A nanobody against a YugN-like protein

The target was a YugN-like family protein from Bacillaceae, possibly a single domain of it, and the binder was a 123-residue nanobody. All structures and binding effects described here were computed, and none was measured.

Target sequence: MVFKDSGLAGTQKTFAELEKVMKKLGFTRWTWDYDHATYDMRFDDLDNKQTYYLRVRANCIQGRLESPRAVLKLEDPIMGRHILHHGMDYDAEIPQKFVQTAEQVIGTLKEQLEVA

Starting nanobody, numbered sequentially rather than by an antibody scheme: QVQLVESGGGLVQAGGSLRLSCAASGRTSDIGTVGWFRQAPGKERESVAAILLIFNIPHYADSVKGRFTISRDNSKNTVYLQMNSLKPEDTAVYYCAALTGVSIGSWEEYEYWGQGTQVTVSS

The predicted pose of the binder on its target:
């Protein structure tokens, strides 16, 4: 699932600014290369043991990770169901309660990035 | 390091209400999620409710939705569980727990635990 009207796509921040906000809001970052950062938030369904992630990807457009002065550009947030090991199913149906929570988290993230 | 202390448990008749408190102390600024869990004798520990503190977003297990309300008082570093319309099936030891991250996680993901408070609902 893609949150196409998030208002986040195209937002540019330094790595230092982005990392500070994302850590404050409780996202976990992982970085596989010098050009991409991925920020995840875990959602376990309390009733059926399915796991979902809200994911915010950021692409380095100036400099390289993990330099604090690298400039990153955000993509629209995505949400998928976790499958075996490191797989994600982005075509899985997402429970409406998690869609609503993700929209609120995204709204807060947008506000925090605007004041950063 | 965070310490959690539950209070407010007790004996109540079916249809009654109780309010549980979870007071947090120590390095509480790092806490992103507080959850309530319960365990009845011979049963697995189960999730009851969670609150994403930064976002002030509650989540509830289906079995308690509409009857229980999780809330917080920022000035007191305290999270509450208001339990209304109590049933004998709600009888359990209730635990509060905390995560430093933001996650709607199962009990295995929680880092800090209180000692629990007994809730007994009589018919």
């Amino acid at each position: 699932m893609v949150f196409k009207d998030s208002g986040l796509a195209g937002t540019q921040k330094t790595f230092a600014e982005l990392e500070k906000v994302m850590k404050k809001l409780g996202f976990t970052r992982w970085t596989w290369d010098y050009d991409h950062a991925t920020y995840d938030m875990r959602f376990d369904d309390l009733d059926n043991k399915q796991t979902y992630y809200l994911r915010v990807r950021a692409n380095c457009i100036q400099g390289r990770l993990e330099s604090p002065r690298a400039v990153l550009k955000l993509e629209d947030p995505i949400m998928g169901r976790h499958i075996l090991h490191h797989g994600m199913d982005y075509d899985a149906e997402i429970p409406q309660k998690f869609v609503q929570t993700a929209e609120q988290v995204i709204g807060t993230l947008k506000e925090q990035l605007e004041v950063a | 390091q965070v310490q959690l202390v539950e209070s407010g448990g007790g004996l109540v008749q079916a249809g009654g209400s109780l309010r549980l408190s979870c007071a947090a102390s120590g390095r509480t600024s790092d806490i992103g999620t507080v959850g309530w869990f319960r365990q009845a004798p011979g049963k697995e520990r189960e999730s009851v409710a969670a609150i994403l503190l930064i976002f002030n977003i509650p989540h509830y297990a289906d079995s308690v939705k509409g009857r229980f309300t999780i809330s917080r008082d920022n000035s007191k570093n305290t999270v509450y569980l208001q339990m209304n319309s109590l049933k004998p099936e709600d009888t359990a030891v209730y635990y509060c727990a905390a995560l430093t991250g933001v996650s709607i996680g199962s009990w295995e993901e929680y880092e800090y635990w209180g000692q629990g408070t007994q809730v007994t609902v009589s018919s």

The site on the target combined a helical surface, including Leu25, Phe98, Thr101, Gln104, Val105 and Thr108, with a strand running from Met41 to Asp45 and loop residues Gly26, Leu46 and Asp47. In the starting model, the nanobody's CDR2 loop lay against the helices and CDR3 ran along the strand, while framework residues Ser47 and Asp62 met the target's Leu46 and Asp47. Each design was compared with the baseline, the best design up to that point.

The first design changed valine 102 to phenylalanine and glycine 105 to proline in CDR3, and its predicted interaction with the target was greatly weakened. The phenylalanine kept the valine's contacts with the target's Gly26 and Met41 and also reached Leu25, while the proline only grazed the strand. However, the binder's Ile54, Phe55 and Ile104 lost the target's Leu25, Met41 and Leu46, respectively. A bulky ring or a stiffened backbone may have displaced these neighbours.

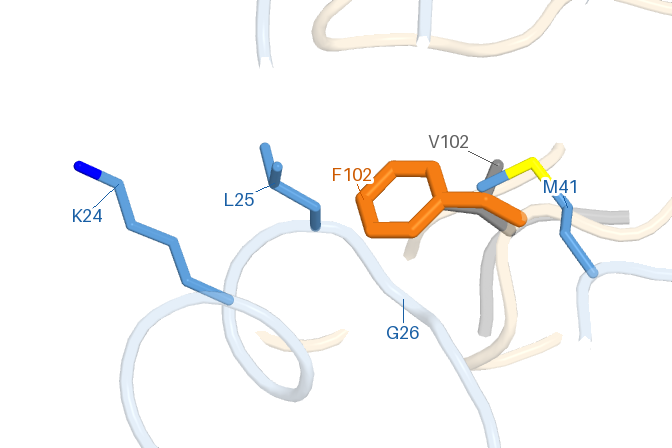
Valine 102 to phenylalanine beside the target's Leu25, Gly26 and Met41, with the old side chain gray, the new one orange and target residues blue. Here and below, any dashes link polar atoms that lie close in one sampled model; the discussion ignores those that don't recur across predictions.

Changing glycine 105 to aspartate alone was predicted to make a much poorer binder. The glycine had lain just within reach of the target's Asp44 and Leu46, and the mutant could not be placed reliably. A carboxylate there would plausibly be repelled by Asp44, and might also be crowded.

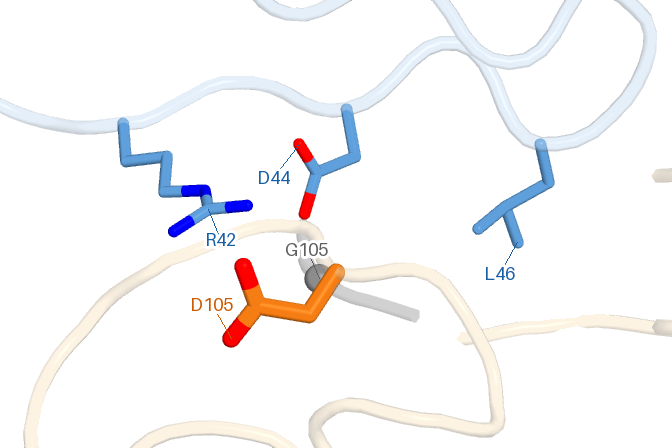
Glycine 105 to aspartate near the target's Arg42, Asp44 and Leu46.

With isoleucine 57 to leucine in CDR2, the modelled binder held the target far less firmly. Isoleucine had rested against the target's Thr101 and Gln104, whereas leucine reached only Gln104. The two are isomers, so the fit probably depended on isoleucine's branch close to the backbone.

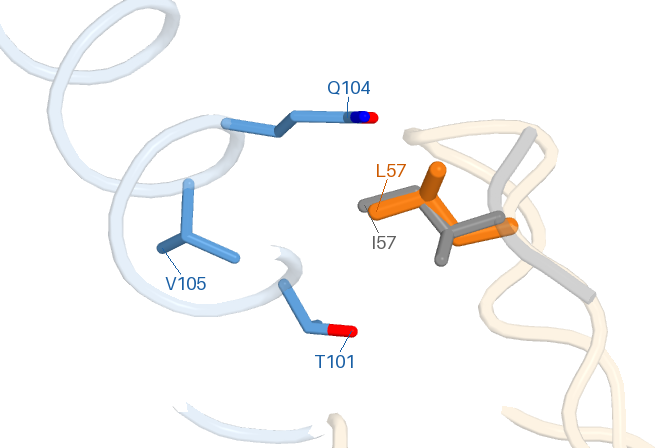
Isoleucine 57 to leucine beside the target's Thr101, Gln104 and Val105.

For serine 106 to leucine in CDR3, the predicted change in binding was an increase. Serine had offered only a backbone hydrogen bond to the target's Asp44. Leucine kept that bond and also packed against Asp44, Leu46 and Lys49. Even charged residues have nonpolar carbons, and covering these along with Leu46 probably supplied the gain. This design became the baseline.

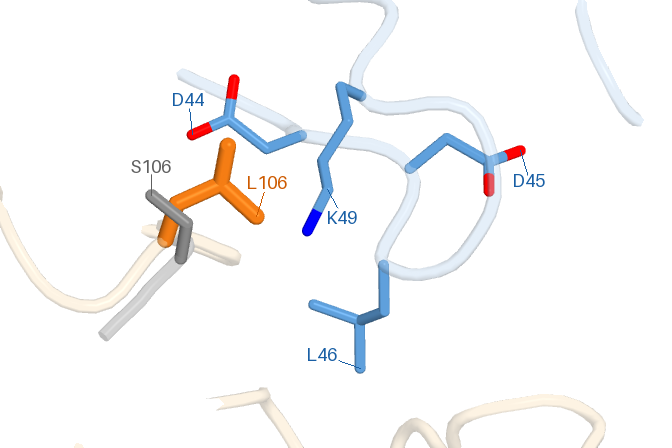
Serine 106 to leucine among the target's Asp44, Asp45, Leu46 and Lys49.

In the isoleucine 57 to proline design, the predicted interaction was severely weakened. No dependable binding geometry emerged. Proline presumably could not reproduce isoleucine's fit against the target's Thr101 and Gln104, and its ring may have distorted CDR2.

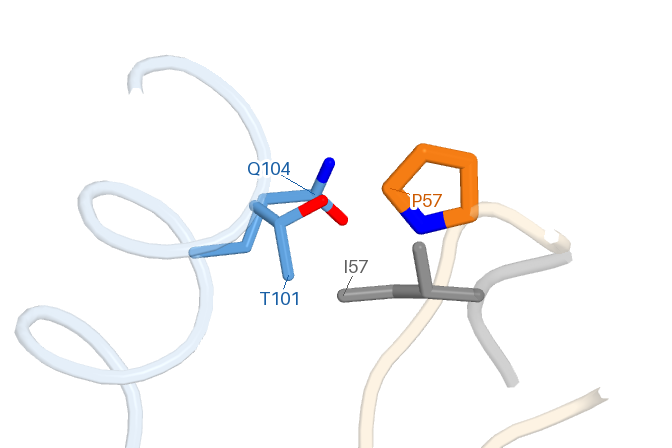
Isoleucine 57 to proline, laid onto the earlier design's pose, near the target's Thr101 and Gln104.

Combining isoleucine 104 to tyrosine with leucine 106 to phenylalanine was predicted to give a far poorer binder. Ile104 had paired its backbone with the target's Arg42 and Asp44, as strands do in a sheet. Tyrosine still touched the target's Phe43 and Phe98 but lost this pairing, and neither new ring reached Leu46. The binder's His59 also lost its hydrogen bond to the target's Thr101. The larger side chains may have pushed CDR3 off the strand.

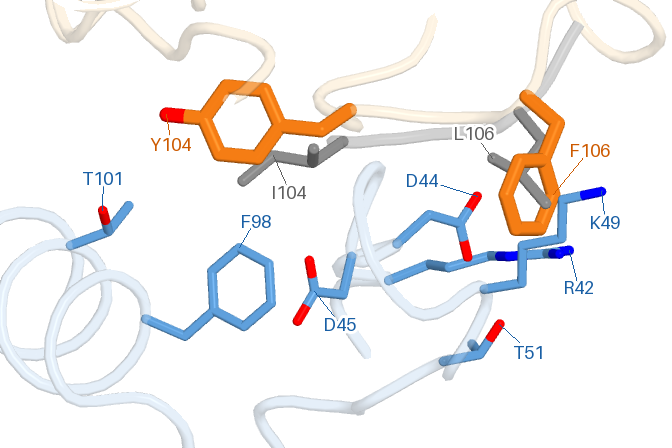
Isoleucine 104 to tyrosine and leucine 106 to phenylalanine, with the target's Arg42, Asp44, Lys49 and Phe98.

With valine 102 to glutamine and isoleucine 104 to glutamate, the binder was expected to hold the target much less firmly. The complex was too uncertain for contacts to be assigned. In the baseline, Val102 had packed against the target's Met41 and made a backbone hydrogen bond with Gly26, and Ile104 had sat among Phe43, Leu46 and Phe98. Burying a charge in that hydrophobic patch was a likely cost, although the glutamine may have contributed.

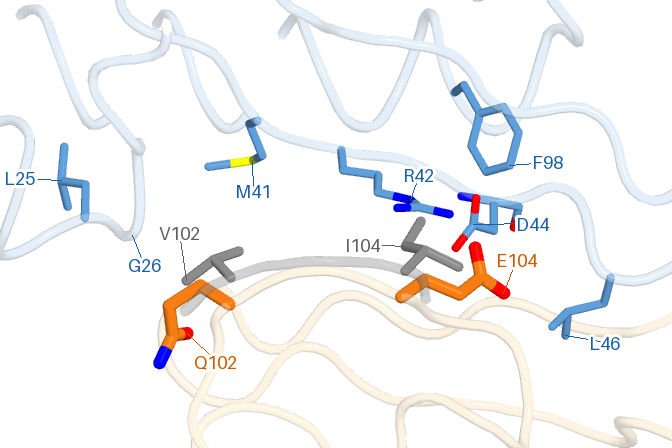
Valine 102 to glutamine and isoleucine 104 to glutamate, with the target's Gly26, Met41, Leu46 and Phe98.

The computed effect of glutamate 109 to tyrosine in CDR3 was a decrease in binding. Tyrosine still lay against the target's Arg42, but a hydrogen bond replaced the salt bridge, and the binder's Leu106 slipped away from Leu46. A neutral partner apparently served the arginine less well than a charged one.

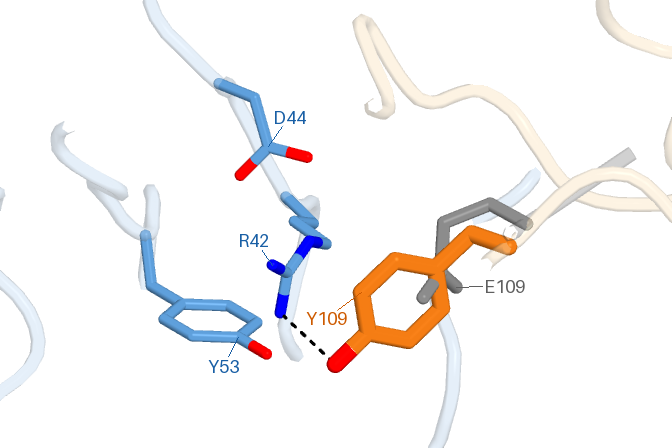
Glutamate 109 to tyrosine near the target's Arg42, Asp44 and Tyr53.

In the design with glycine 105 to phenylalanine and leucine 106 to valine, the modelled interaction was greatly weakened. No credible pose was found. A ring may not have fitted where glycine approached the target's Asp44 and Leu46, and valine may have been too short to reach Lys49, but the two effects could not be separated.

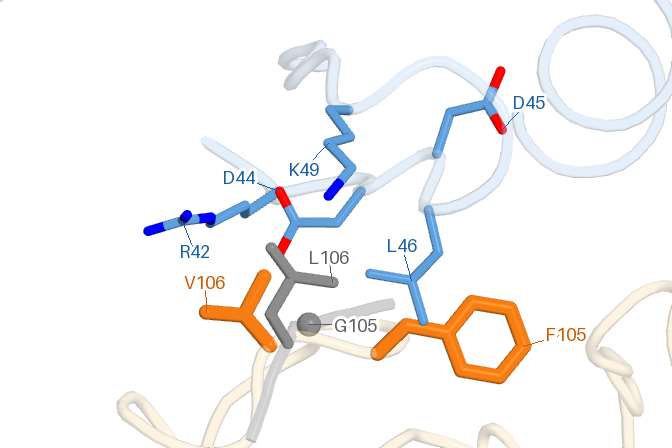
Glycine 105 to phenylalanine and leucine 106 to valine, with the target's Asp44, Leu46 and Lys49.

Glycine 101 to asparagine in CDR3, together with leucine 106 to phenylalanine, was predicted to leave a poorer binder. The asparagine only brushed the target's Gly26 and Thr28. The phenylalanine kept the backbone bond to Asp44 and the contact with Lys49, but exchanged Leu46 for Asp45. Trading a hydrophobic partner for an acidic one may explain the decline.

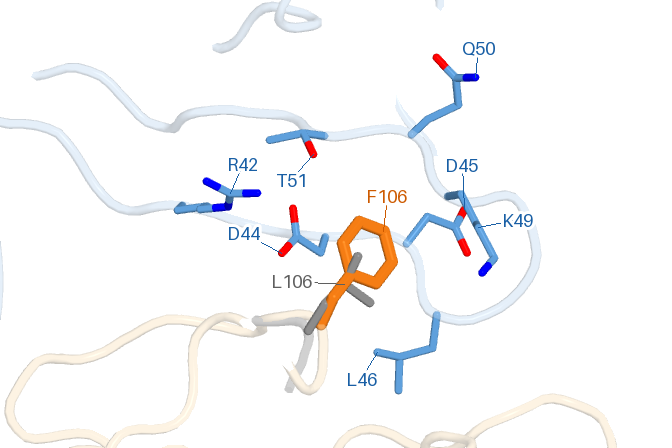
Leucine 106 to phenylalanine among the target's Asp44, Asp45, Leu46 and Lys49.

With isoleucine 54 to leucine in CDR2 and glutamate 109 to proline, the predicted hold on the target was far looser. The nanobody had no well-defined position. Isoleucine had touched the target's Leu25, and glutamate had paired with Arg42. Proline removed that charge and may have bent CDR3, though the leucine's share remained unknown.

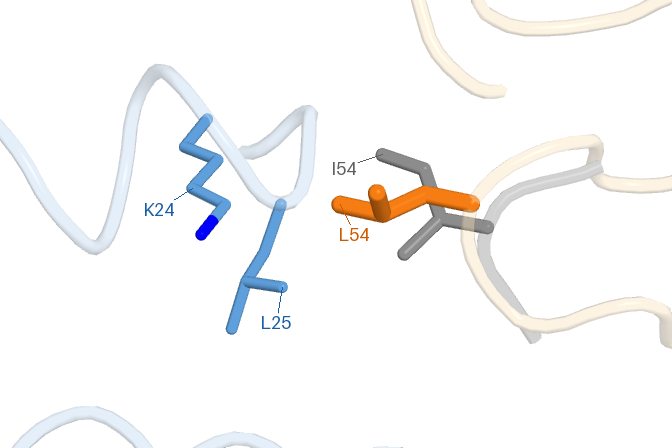
Isoleucine 54 to leucine beside the target's Lys24 and Leu25.

For histidine 59 to tryptophan in CDR2 with leucine 106 to tyrosine, the predicted change was a large decrease in binding. Histidine had packed against the target's Lys97 and Phe98 and hydrogen-bonded to Thr101, whereas tryptophan retained only Lys97. Tyrosine kept the leucine's contacts and added hydrogen bonds to the backbone of the target's Lys49 and Gln50. Meanwhile the binder's Ile104 lost Phe98 and its backbone bond with Arg42. These central losses seemingly outweighed the new bonds at the rim.

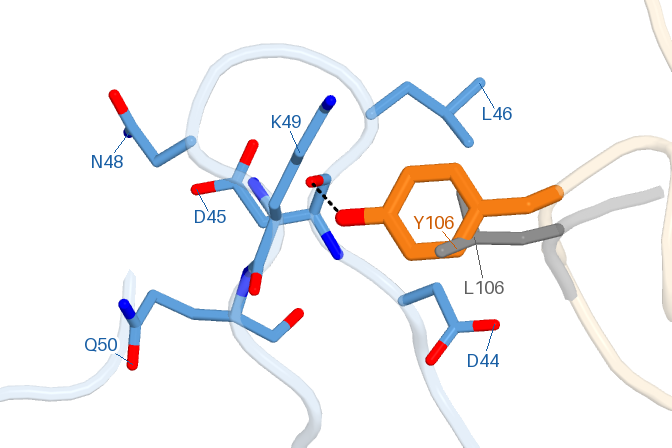
Leucine 106 to tyrosine near the target's Asp44, Leu46, Lys49 and Gln50.

In the design with phenylalanine 55 to leucine in CDR2 and glycine 105 to serine, the computed interaction was much weaker. The ring had spanned the target's Leu25, Met41, Val105 and Thr108, and leucine fell short of Met41. Serine, like glycine, made only glancing contact. The binder's Ile57 shifted from the target's Thr101 to Val105, while Ile54 lost Leu25 and Ile104 lost Phe98. An underfilled hydrophobic patch was one plausible cause, but the serine could not be ruled out.

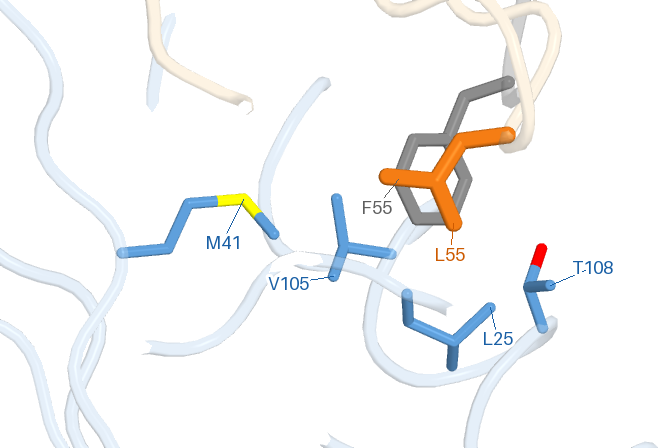
Phenylalanine 55 to leucine among the target's Leu25, Met41, Val105 and Thr108.

Glycine 101 to lysine with valine 102 to serine was predicted to make a better binder. The lysine only skimmed the target's Gly26 and Thr28. Serine preserved the valine's contacts and added a hydrogen bond to the backbone of the target's Leu25, although the binder's Ile104 lost Phe98. A small hydroxyl-bearing side chain may have suited the exposed backbone here, but neither mutation was tested alone. Both entered the baseline.

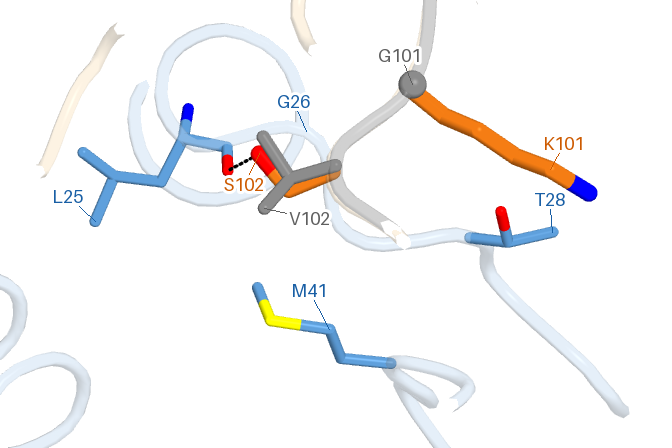
Valine 102 to serine and glycine 101 to lysine, with the target's Leu25, Gly26, Thr28 and Met41.

With phenylalanine 55 to histidine, the modelled binder held the target far less firmly. Histidine hydrogen-bonded to the backbone of the target's Leu25 but lost Met41 and Thr108. The binder's Ser102 also lost its hydrogen bonds to Leu25 and Gly26, and Ser103 its bond to Arg42. This patch appeared to need a full-sized nonpolar ring, which may also have steadied CDR3.

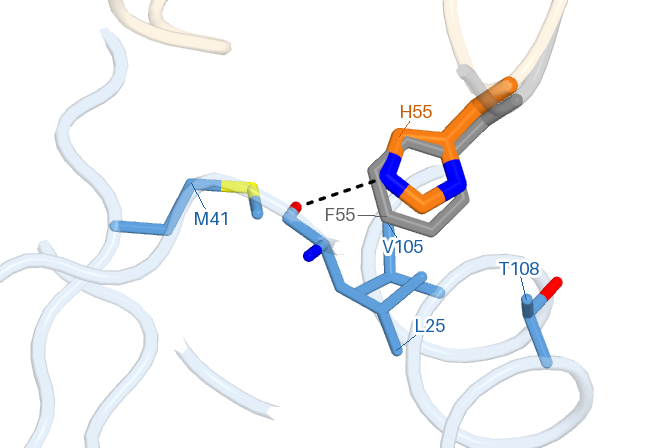
Phenylalanine 55 to histidine among the target's Leu25, Met41, Val105 and Thr108.

For glycine 32 to lysine in CDR1 with glycine 105 to alanine, the predicted change in binding was an increase. Gly32 had made no consistent contact, whereas lysine lay against the target's Lys24, presumably through its hydrocarbon stem, since the charges were alike. Alanine still only grazed the target's Asp44 and Leu46, and the binder's Ser103 gained packing against Arg42. A methyl group may have steadied the loop without crowding it, though either mutation could have produced the gain. Both were kept.

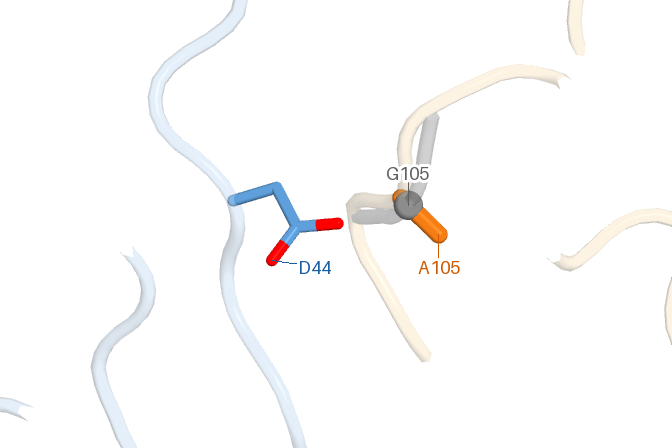
Glycine 105 to alanine beside the target's Asp44.

That design was the best overall, with a confidently modelled interface and far better predicted binding than the start. It carried Lys32, Lys101, Ser102, Ala105 and Leu106.

Final sequence: QVQLVESGGGLVQAGGSLRLSCAASGRTSDIKTVGWFRQAPGKERESVAAILLIFNIPHYADSVKGRFTISRDNSKNTVYLQMNSLKPEDTAVYYCAALTKSSIALWEEYEYWGQGTQVTVSS

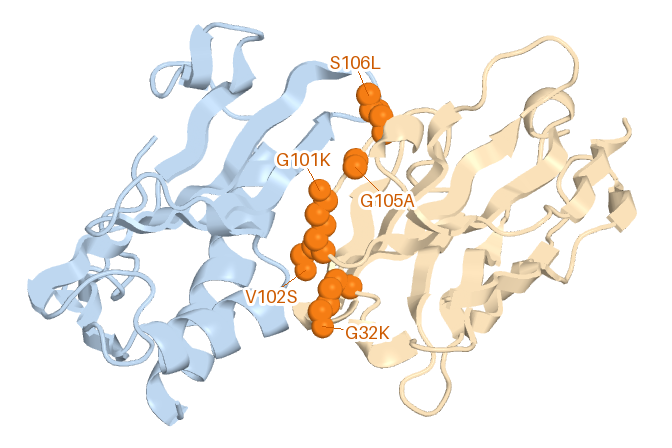
The final complex, with the target pale blue, the binder pale orange and side chains that differ from the start as orange spheres.

On the target's helices, the predictions favored keeping CDR2 as it began: the nonpolar ring of Phe55 over Leu25, Met41, Val105 and Thr108, the branched Ile57 against Thr101 and Gln104, and His59 hydrogen-bonded to Thr101. Along the strand, they favored a CDR3 with its backbone paired to Arg42 and Asp44, an aliphatic Ile104 against Phe43 and Leu46, a leucine at 106 covering Leu46 and Lys49, and an acidic residue at 109 facing Arg42. Serine at binder position 102, alanine at 105 and lysines at 32 and 101 were supported only as parts of paired mutations.

The predictions disfavored leucine or proline at binder position 57, a smaller or polar residue at 55, aspartate at 105 and loss of the charge at 109. Every design with a new aromatic ring or proline in CDR3 also fared worse, though most carried a second mutation. Added contacts tended to accompany better predicted binding only when the backbone pairing and most of the hydrophobic packing survived.